# Minibinder replacements at the surface of KdsC

The starting design was a helical minibinder of 72 residues, modeled against 3-deoxy-D-manno-octulosonate 8-phosphate phosphatase (KdsC) from Sutterellaceae.

Target sequence: MSVEDKTKKIKLVVLDVDGVLTDGQIVTGSQGELCKHFDVKDGLGIKMLLAAGIDVVVITGRRSAIVGARLRELGVRDVFQGQSYKKGAFLDLIQARHLDASECACMGDDIPDLPVLQLVGLSCAPADAVDTVLKSVDFVSSRAGGRGAVREMAEKILMSQGVWDDLIDRFYFHPDAPRFR

Starting binder: SSEFRRRANDPEFREQVMERLQARLQQLLAEQPDSAEARYITLRLDSAIDAVEEGDSRLLIEVAEELEEFLQ

The predicted pose of the binder on its target:
Amino acid sequence: MSVEDKTKKIKLVVLDVDGVLTDGQIVTGSQGELCKHFDVKDGLGIKMLLAAGIDVVVITGRRSAIVGARLRELGVRDVFQGQSYKKGAFLDLIQARHLDASECACMGDDIPDLPVLQLVGLSCAPADAVDTVLKSVDFVSSRAGGRGAVREMAEKILMSQGVWDDLIDRFYFHPDAPRFR
Amino acid sequence: SSEFRRRANDPEFREQVMERLQARLQQLLAEQPDSAEARYITLRLDSAIDAVEEGDSRLLIEVAEELEEFLQ
Repeated sequence: MSVEDKTKKIKLVVLDVDGVLTDGQIVTGSQGELCKHFDVKDGLGIKMLLAAGIDVVVITGRRSAIVGARLRELGVRDVFQGQSYKKGAFLDLIQARHLDASECACMGDDIPDLPVLQLVGLSCAPADAVDTVLKSVDFVSSRAGGRGAVREMAEKILMSQGVWDDLIDRFYFHPDAPRFR
Repeated sequence: SSEFRRRANDPEFREQVMERLQARLQQLLAEQPDSAEARYITLRLDSAIDAVEEGDSRLLIEVAEELEEFLQ
């Protein structure tokens, strides 16, 4: 089954944060986390997935108020933090949503993502993922984590499903289009 | 559910709702430790509590309604 055939089935996208939505650097001071850097192009990609009726869920092993604030700003409702066993959270999620794993995509960059990446219908990685992940996914983005990798995956899914041009038209060529920064 | 929507911006009421939902889910999981739905709603409640701390109670409303539907 081609990557294009797999993208046509996607109803849910699962994302890691560090190394996927960010470049993977953890910026800390003596009082804890100082900041994270997100890409605005990834943000629009997420909003367009949501607008197409493709849900976006974050599963991350770390806990960060910065992550919560950013993703809720984008309209991501389910931000599951502190998840050391991502496979369990993923299986609970798809069972409760009545989804098959073949209807899910995941982008991950490191070994803790492998148990989910191995289950999903479309497994993805940013260009700078670790070699073990790069060798095992269906689609490797030409963009690095926190530098548009999620955006490229979102475009590939939406173009394959035939909704990309309609979303652009709805967002930017009608008077009531959503406003983004 | 209807009362919750009217009072969602009352901090004391929100805290009571969050405590009740946590206790109910904890009891449900003690009774049914293999319930994927109860574990899923617990994940959603944790996310909803984070959202309330950021000033948004809408996800908490959704989770409360989801739990009520599950229990019917």

The binder's third helix lay across a patch of target helices and strands. Its Tyr40 and Leu43 packed around target Phe80, while charged residues reached target Arg63, Arg72, Asp78 and Asp92. From the fourth helix, Glu62 met target Arg77.

All structures and outcomes here were computed, not measured. Each round placed replacements in the incumbent, the best binder so far.

## Leu43Trp + Ser47Thr + Asp50Arg + Glu54Met

Leu43 had packed against target Phe80 and Ala89. Ser47 had hydrogen-bonded to target Arg72 and Val79, and Asp50 and Glu54 had paired with target Arg63 and Arg72, respectively.

The predicted effect on binding was strongly detrimental, and no reliable pose emerged. Removing two acids and adding a positive charge probably suited the target's arginines poorly.

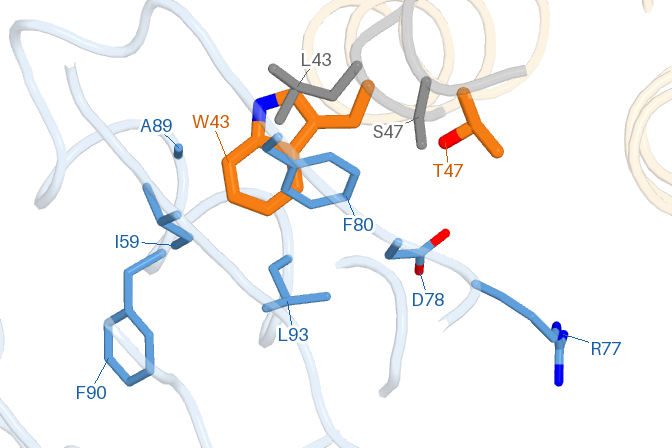
Leu43Trp and Ser47Thr, overlaid on the earlier pose near target Phe80 and Ala89, with old side chains gray, new ones orange and target residues blue. In every panel, a dashed line is a polar contact in that particular model; the discussion ignores those that don't recur across predictions.

## Asp50Glu + Glu54Asp + Leu59Ile + Leu67Phe

Asp50 had paired with target Arg63, and Glu54 had touched target Gly68, Ala69 and Arg72. Leu59 had grazed target Arg77, while Leu67 lacked a stable contact.

These replacements were expected to lower affinity. Glu50 added a hydrogen bond to target Gln81, and Ile59 packed against target Arg72 and Arg77. The shorter Asp54 kept its salt bridge but lost the other contacts, which may have outweighed those gains.

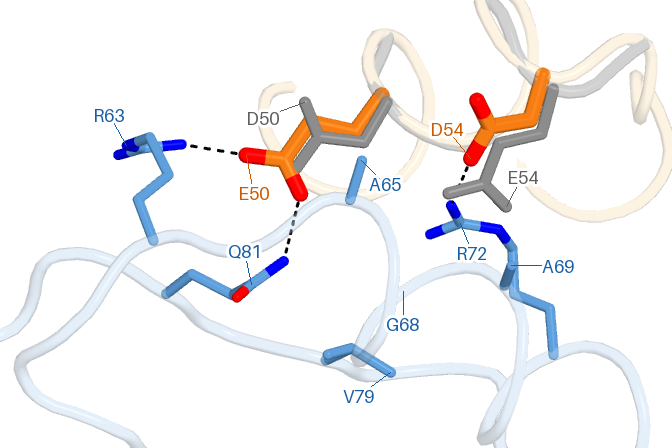
Glu54Asp and Asp50Glu with target Arg63, Ala69, Arg72 and Gln81.

## Tyr40Leu + Ser47Tyr + Ala51Glu + Leu59Asp

Tyr40 had packed against target Phe80, Leu93 and Ala96 and hydrogen-bonded to target Arg97. Ser47 and Ala51 had met target Arg72, and Leu59 had brushed target Arg77.

Binding was expected to be weaker than the incumbent's. Leu40 preserved the packing without the hydrogen bond, and Tyr47 reached target Gly68 but abandoned the serine's hydrogen bonds. Binder Glu51 and Asp56 took over target Arg72 from Glu54, apparently without making up the loss.

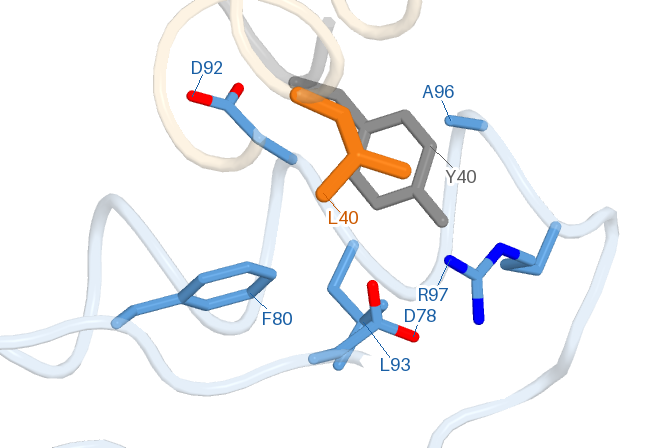
Tyr40Leu with target Phe80, Leu93, Ala96 and Arg97.

## Ala36Arg + Leu43His + Asp46Gln + Glu62Asp

Ala36 had rested against target Asp92 and Gln95, and Leu43 against target Phe80 and Ala89. Asp46 and Glu62 had formed salt bridges with target Arg63 and Arg77, respectively.

With these applied, predicted binding fell sharply and the pose became uncertain. A polar ring in a nonpolar spot, a neutralized acid and a shortened one were all plausible causes.

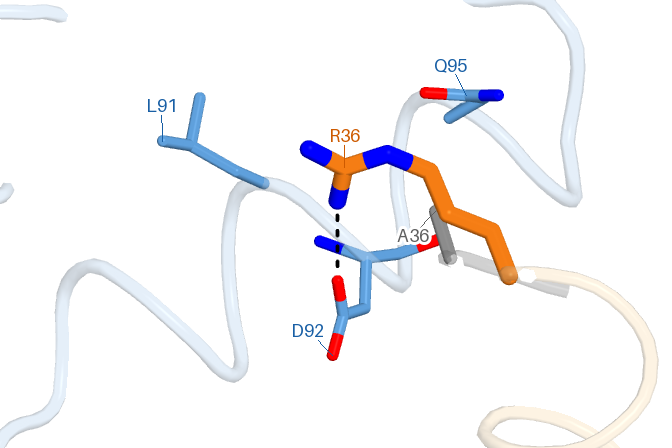
Ala36Arg with target Leu91, Asp92 and Gln95.

## Leu43Phe + Ala51Ser + Glu54Asp + Glu62Lys

Leu43 had sat against target Phe80 and Ala89, Ala51 and Glu54 against target Arg72, and Glu62 against target Arg77.

The modeling suggested much looser binding, with no dependable placement. Lys62 may have repelled target Arg77, and Phe43 was the third ring at its position to appear in a poorly ranked variant.

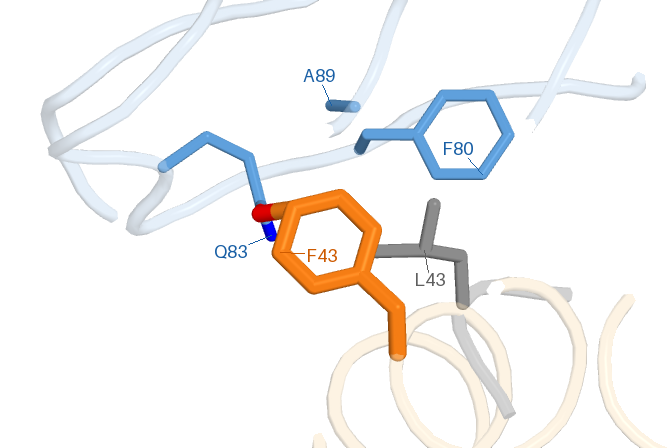
Leu43Phe with target Phe80, Gln83 and Ala89.

## Ala36Met + Glu37Thr + Tyr40Arg + Ala51Asn

Ala36, Glu37 and Tyr40 had faced the target helix bearing Asp92 and Ala96, Glu37 only marginally. Ala51 had packed against target Arg72.

Once these were introduced, the predicted interaction weakened greatly, leaving no trustworthy pose. Arginine was probably a poor substitute for a ring that lay between nonpolar residues and beside target Arg97.

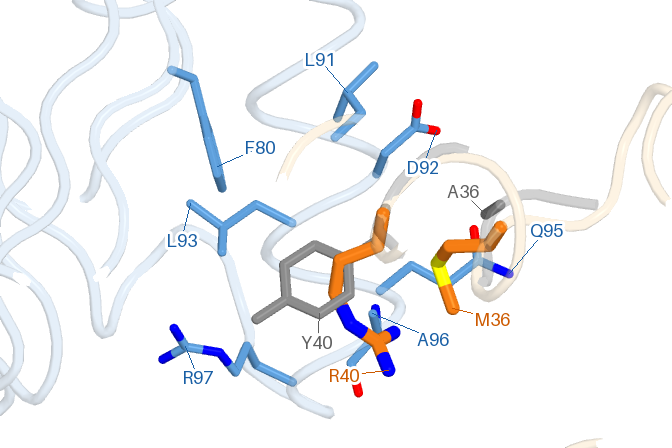
Tyr40Arg and Ala36Met, overlaid on the earlier pose near target Phe80, Asp92 and Arg97.

## Ala51Ser + Glu54Gln + Leu59Phe + Glu62Ile

Ala51 and Glu54 had contacted target Arg72. Leu59 had skimmed target Arg77, the salt-bridge partner of Glu62.

The computed effect was very unfavorable, and the binder could not be placed reliably. Removing acidic partners from both target arginines at once may have been responsible.

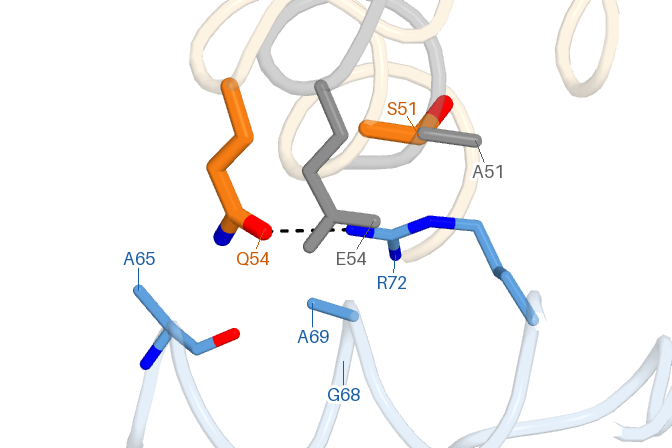
Glu54Gln and Ala51Ser with target Gly68, Ala69 and Arg72.

## Glu37Arg + Tyr40Glu + Ala51Gly + Glu54Gln

Glu37 had grazed target Ala96, beside Tyr40's contacts with target Phe80, Leu93 and Arg97. Ala51 and Glu54 had met target Arg72.

This set was expected to lower affinity substantially, and it gave no credible pose. Glu40 likely fitted the nonpolar patch badly, and glycine may have destabilized the binder's helix.

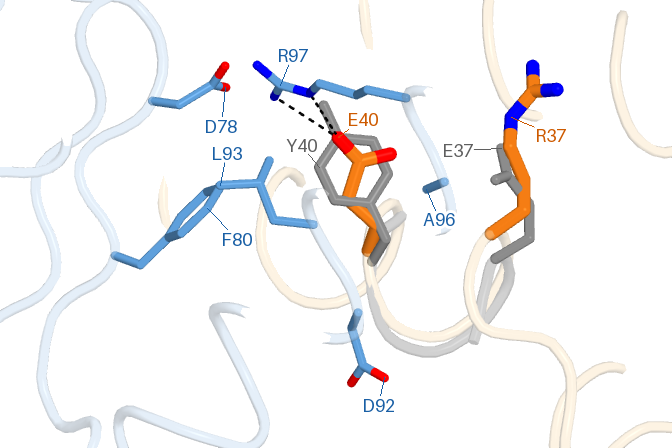
Tyr40Glu and Glu37Arg with target Phe80, Leu93, Ala96 and Arg97.

## Ala36Gly + Glu37Ala + Arg39Gln + Glu62Arg

Ala36 had touched target Asp92 and Gln95, and Glu37 had brushed target Ala96. Arg39 had paired with target Asp92, and Glu62 with target Arg77.

Expected binding was far weaker than the incumbent's, and the pose was unresolved. Neither salt bridge remained chemically possible, which may explain the drop.

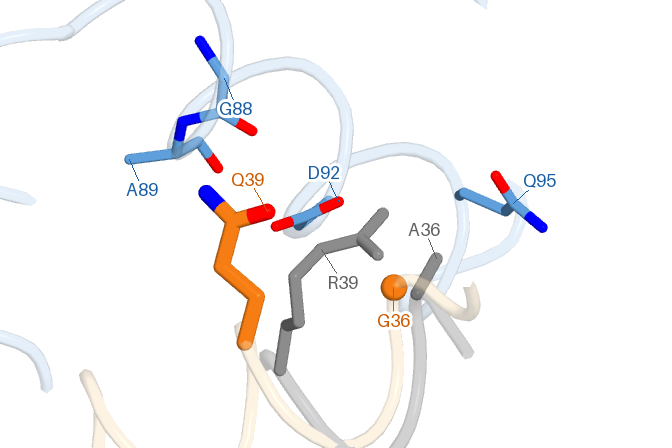
Arg39Gln and Ala36Gly, overlaid on the earlier pose near target Asp92 and Gln95.

## Leu21Met + Ser35Asn + Leu43Met + Asp50Glu

Leu21 and Ser35 had made no lasting target contact. Leu43 had packed against target Phe80 and Ala89, and Asp50 had paired with target Arg63.

With these applied, predicted binding went up, and the variant became the incumbent. Met43 kept the leucine's contacts and also reached target Gln83. Glu50 bridged target Arg63 and Arg72 and hydrogen-bonded to target Gln81. Longer, flexible side chains of similar chemistry seemed to help, though Asp50Glu had also been part of a weaker variant and no replacement was isolated.

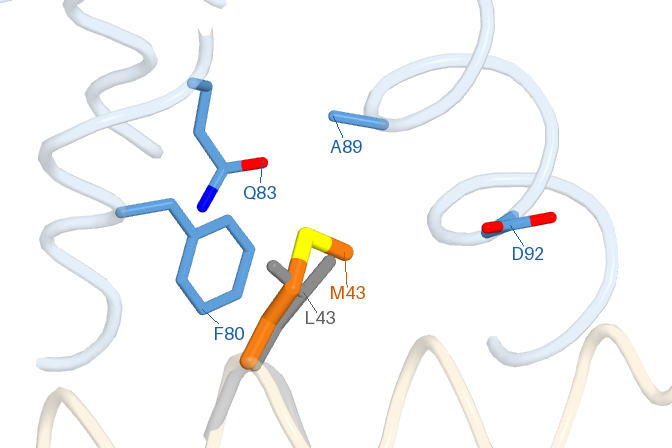
Leu43Met with target Phe80, Gln83 and Ala89.

## Met18Phe + Ala36Glu + Val52Ser + Glu54Tyr

Met18 and Val52 had lacked stable target contacts, and Ala36 now only grazed target Asp92 and Gln95. Glu54 had hydrogen-bonded to the backbone of target Ala69 and paired with target Arg72.

The model suggested that binding loosened considerably. Tyr54 lay against target Ala65, Gly68 and Ala69 but no longer met Arg72. That loss may have mattered, as may Glu36's charge near target Asp92 or altered packing within the binder.

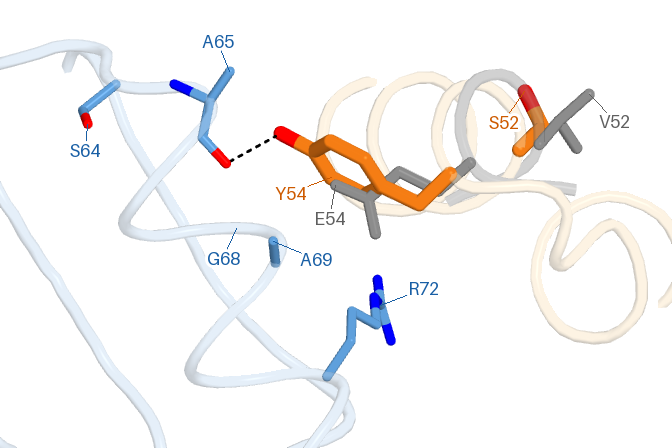
Glu54Tyr and Val52Ser with target Ala65, Gly68, Ala69 and Arg72.

## Glu50Phe + Glu54Lys + Arg58Lys + Glu62Lys

Between them, the three glutamates had formed salt bridges with target Arg63, Arg72 and Arg77. Arg58 had made no regular contact.

The modeled interaction weakened markedly. Phe50 packed against target Arg63, Ser64 and Ala65, Lys54 touched only target Ala65, and Lys62 found no partner. The new packing apparently could not replace charge complementarity with this basic surface.

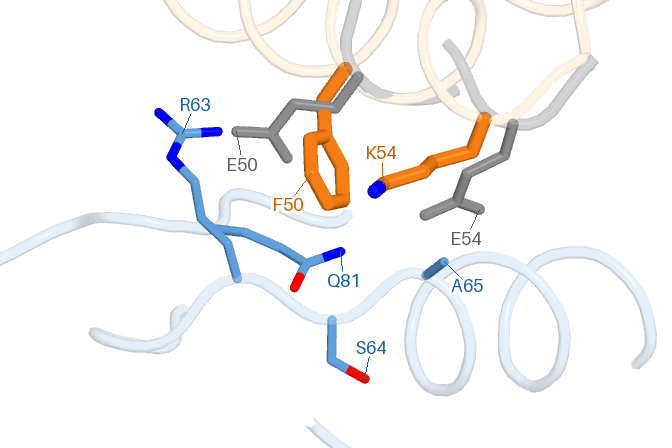
Glu50Phe and Glu54Lys near target Arg63, Ala65 and Gln81, with the old binder overlaid on the new pose.

## Glu37Asp + Arg39His + Tyr40Phe + Glu62Phe

Glu37 had skimmed target Ala96, and Tyr40 had hydrogen-bonded to target Arg97 amid its packing. Arg39 and Glu62 had paired with target Asp92 and Arg77, respectively.

The predicted effect was severely detrimental, with no reliable pose. Phe40 retained a ring, but losing the hydroxyl along with two salt-bridging residues was probably too costly.

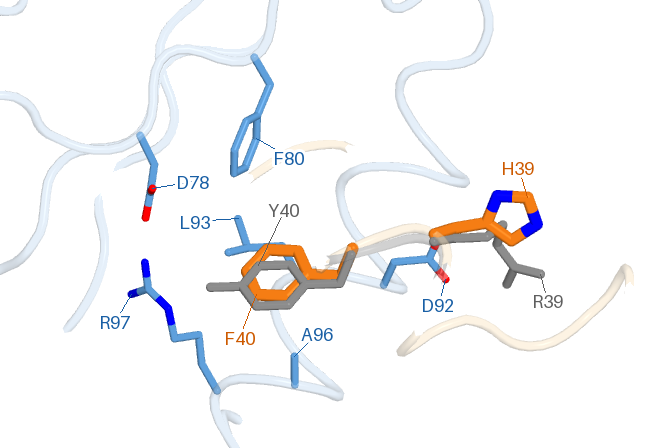
Tyr40Phe and Arg39His, overlaid on the earlier pose near target Phe80, Asp92 and Arg97.

## Glu37Met + Arg44Ile + Arg58Asn + Glu62Phe

Arg44 had paired with target Asp78 and packed against target Phe80, though close to the like charges of target Arg77 and Arg97. Glu62 had paired with target Arg77. Glu37 and Arg58 had made little or no contact.

Affinity was expected to drop steeply, and no convincing complex formed. Any relief from repulsion seemed insufficient to offset removing two salt bridges.

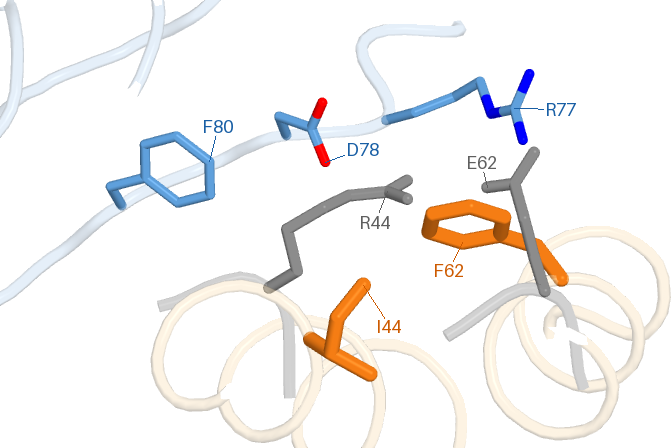
Glu62Phe and Arg44Ile, overlaid on the earlier pose near target Arg77, Asp78 and Phe80.

## Ala23Ser + Glu37Leu + Glu54Leu + Arg58Asp

Ala23 and Arg58 had lacked lasting contacts, and Glu37 had brushed target Ala96. Glu54 had bonded to target Ala69 and Arg72.

Binding was expected to be stronger than the incumbent's, so this variant replaced it. Leu54 packed against target Ala69 and Arg72, suggesting that nonpolar contact could stand in for that salt bridge. Binder Ser47 gained packing against target Phe80 as Tyr40 lost it. Asp58 had no stable partner but may have helped by making the binder less positive near the target's arginines.

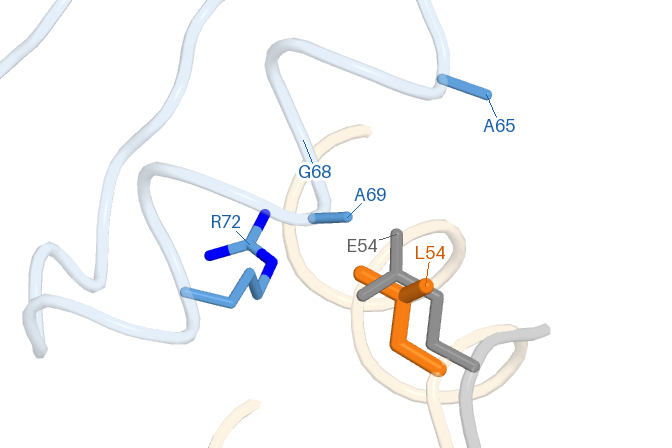
Glu54Leu with target Gly68, Ala69 and Arg72.

## Arg39His + Leu54Met + Asp58Trp + Glu62Gln

Arg39 and Glu62 had paired with target Asp92 and Arg77, respectively. Leu54 had packed against target Ala69 and Arg72, while Asp58 had no steady partner.

With these applied, predicted binding went down sharply. His39 still touched target Asp92, but both salt bridges disappeared, and Met54 kept only target Ala69. Together these losses probably accounted for the decline.

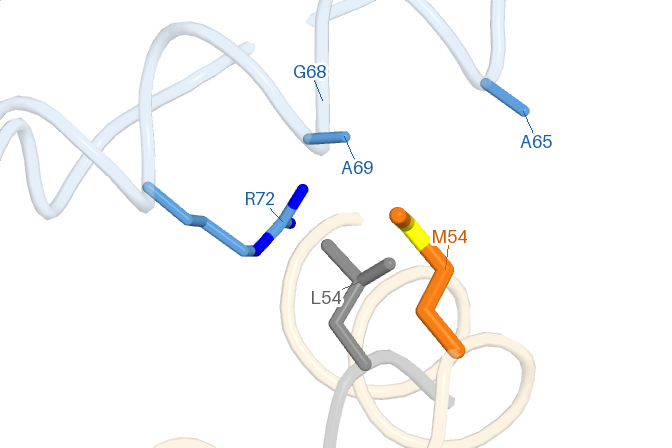
Leu54Met with target Gly68, Ala69 and Arg72.

## The final design and the target's preferences

The best design carried Leu21Met + Ala23Ser + Ser35Asn + Glu37Leu + Leu43Met + Asp50Glu + Glu54Leu + Arg58Asp. Its predicted binding was far better than the starting design's, and its interface was modeled with confidence.

Final binder: SSEFRRRANDPEFREQVMERMQSRLQQLLAEQPDNALARYITMRLDSAIEAVELGDSDLLIEVAEELEEFLQ

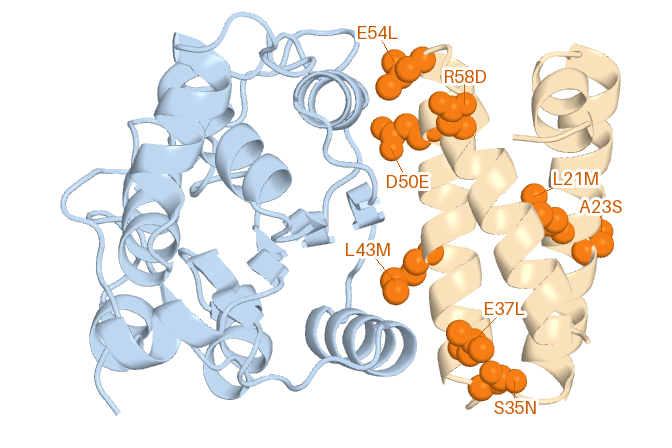
The final complex, with the target pale blue, the binder pale orange and side chains that differ from the start as orange spheres.

Because replacements always came in groups, preferences at single positions remained inferences. The predictions favored keeping binder Arg39 for target Asp92, Arg44 for target Asp78 and Glu62 for target Arg77. Every variant that replaced Glu62 ranked far lower, even the one with aspartate.

At the center, they favored binder Tyr40, with its ring against target Leu93 and Ala96 and a hydrogen bond to Arg97. Position 43 suited a flexible nonpolar chain such as methionine beside target Phe80. Around target Arg72, the preferred binder residues were a small hydrogen-bonding Ser47, a compact Ala51 and a nonpolar Leu54, with Glu50 reaching target Gln81.

The predictions disfavored rings at binder position 43, charge at position 40, positive residues facing the target's arginines, and removing several salt bridges together.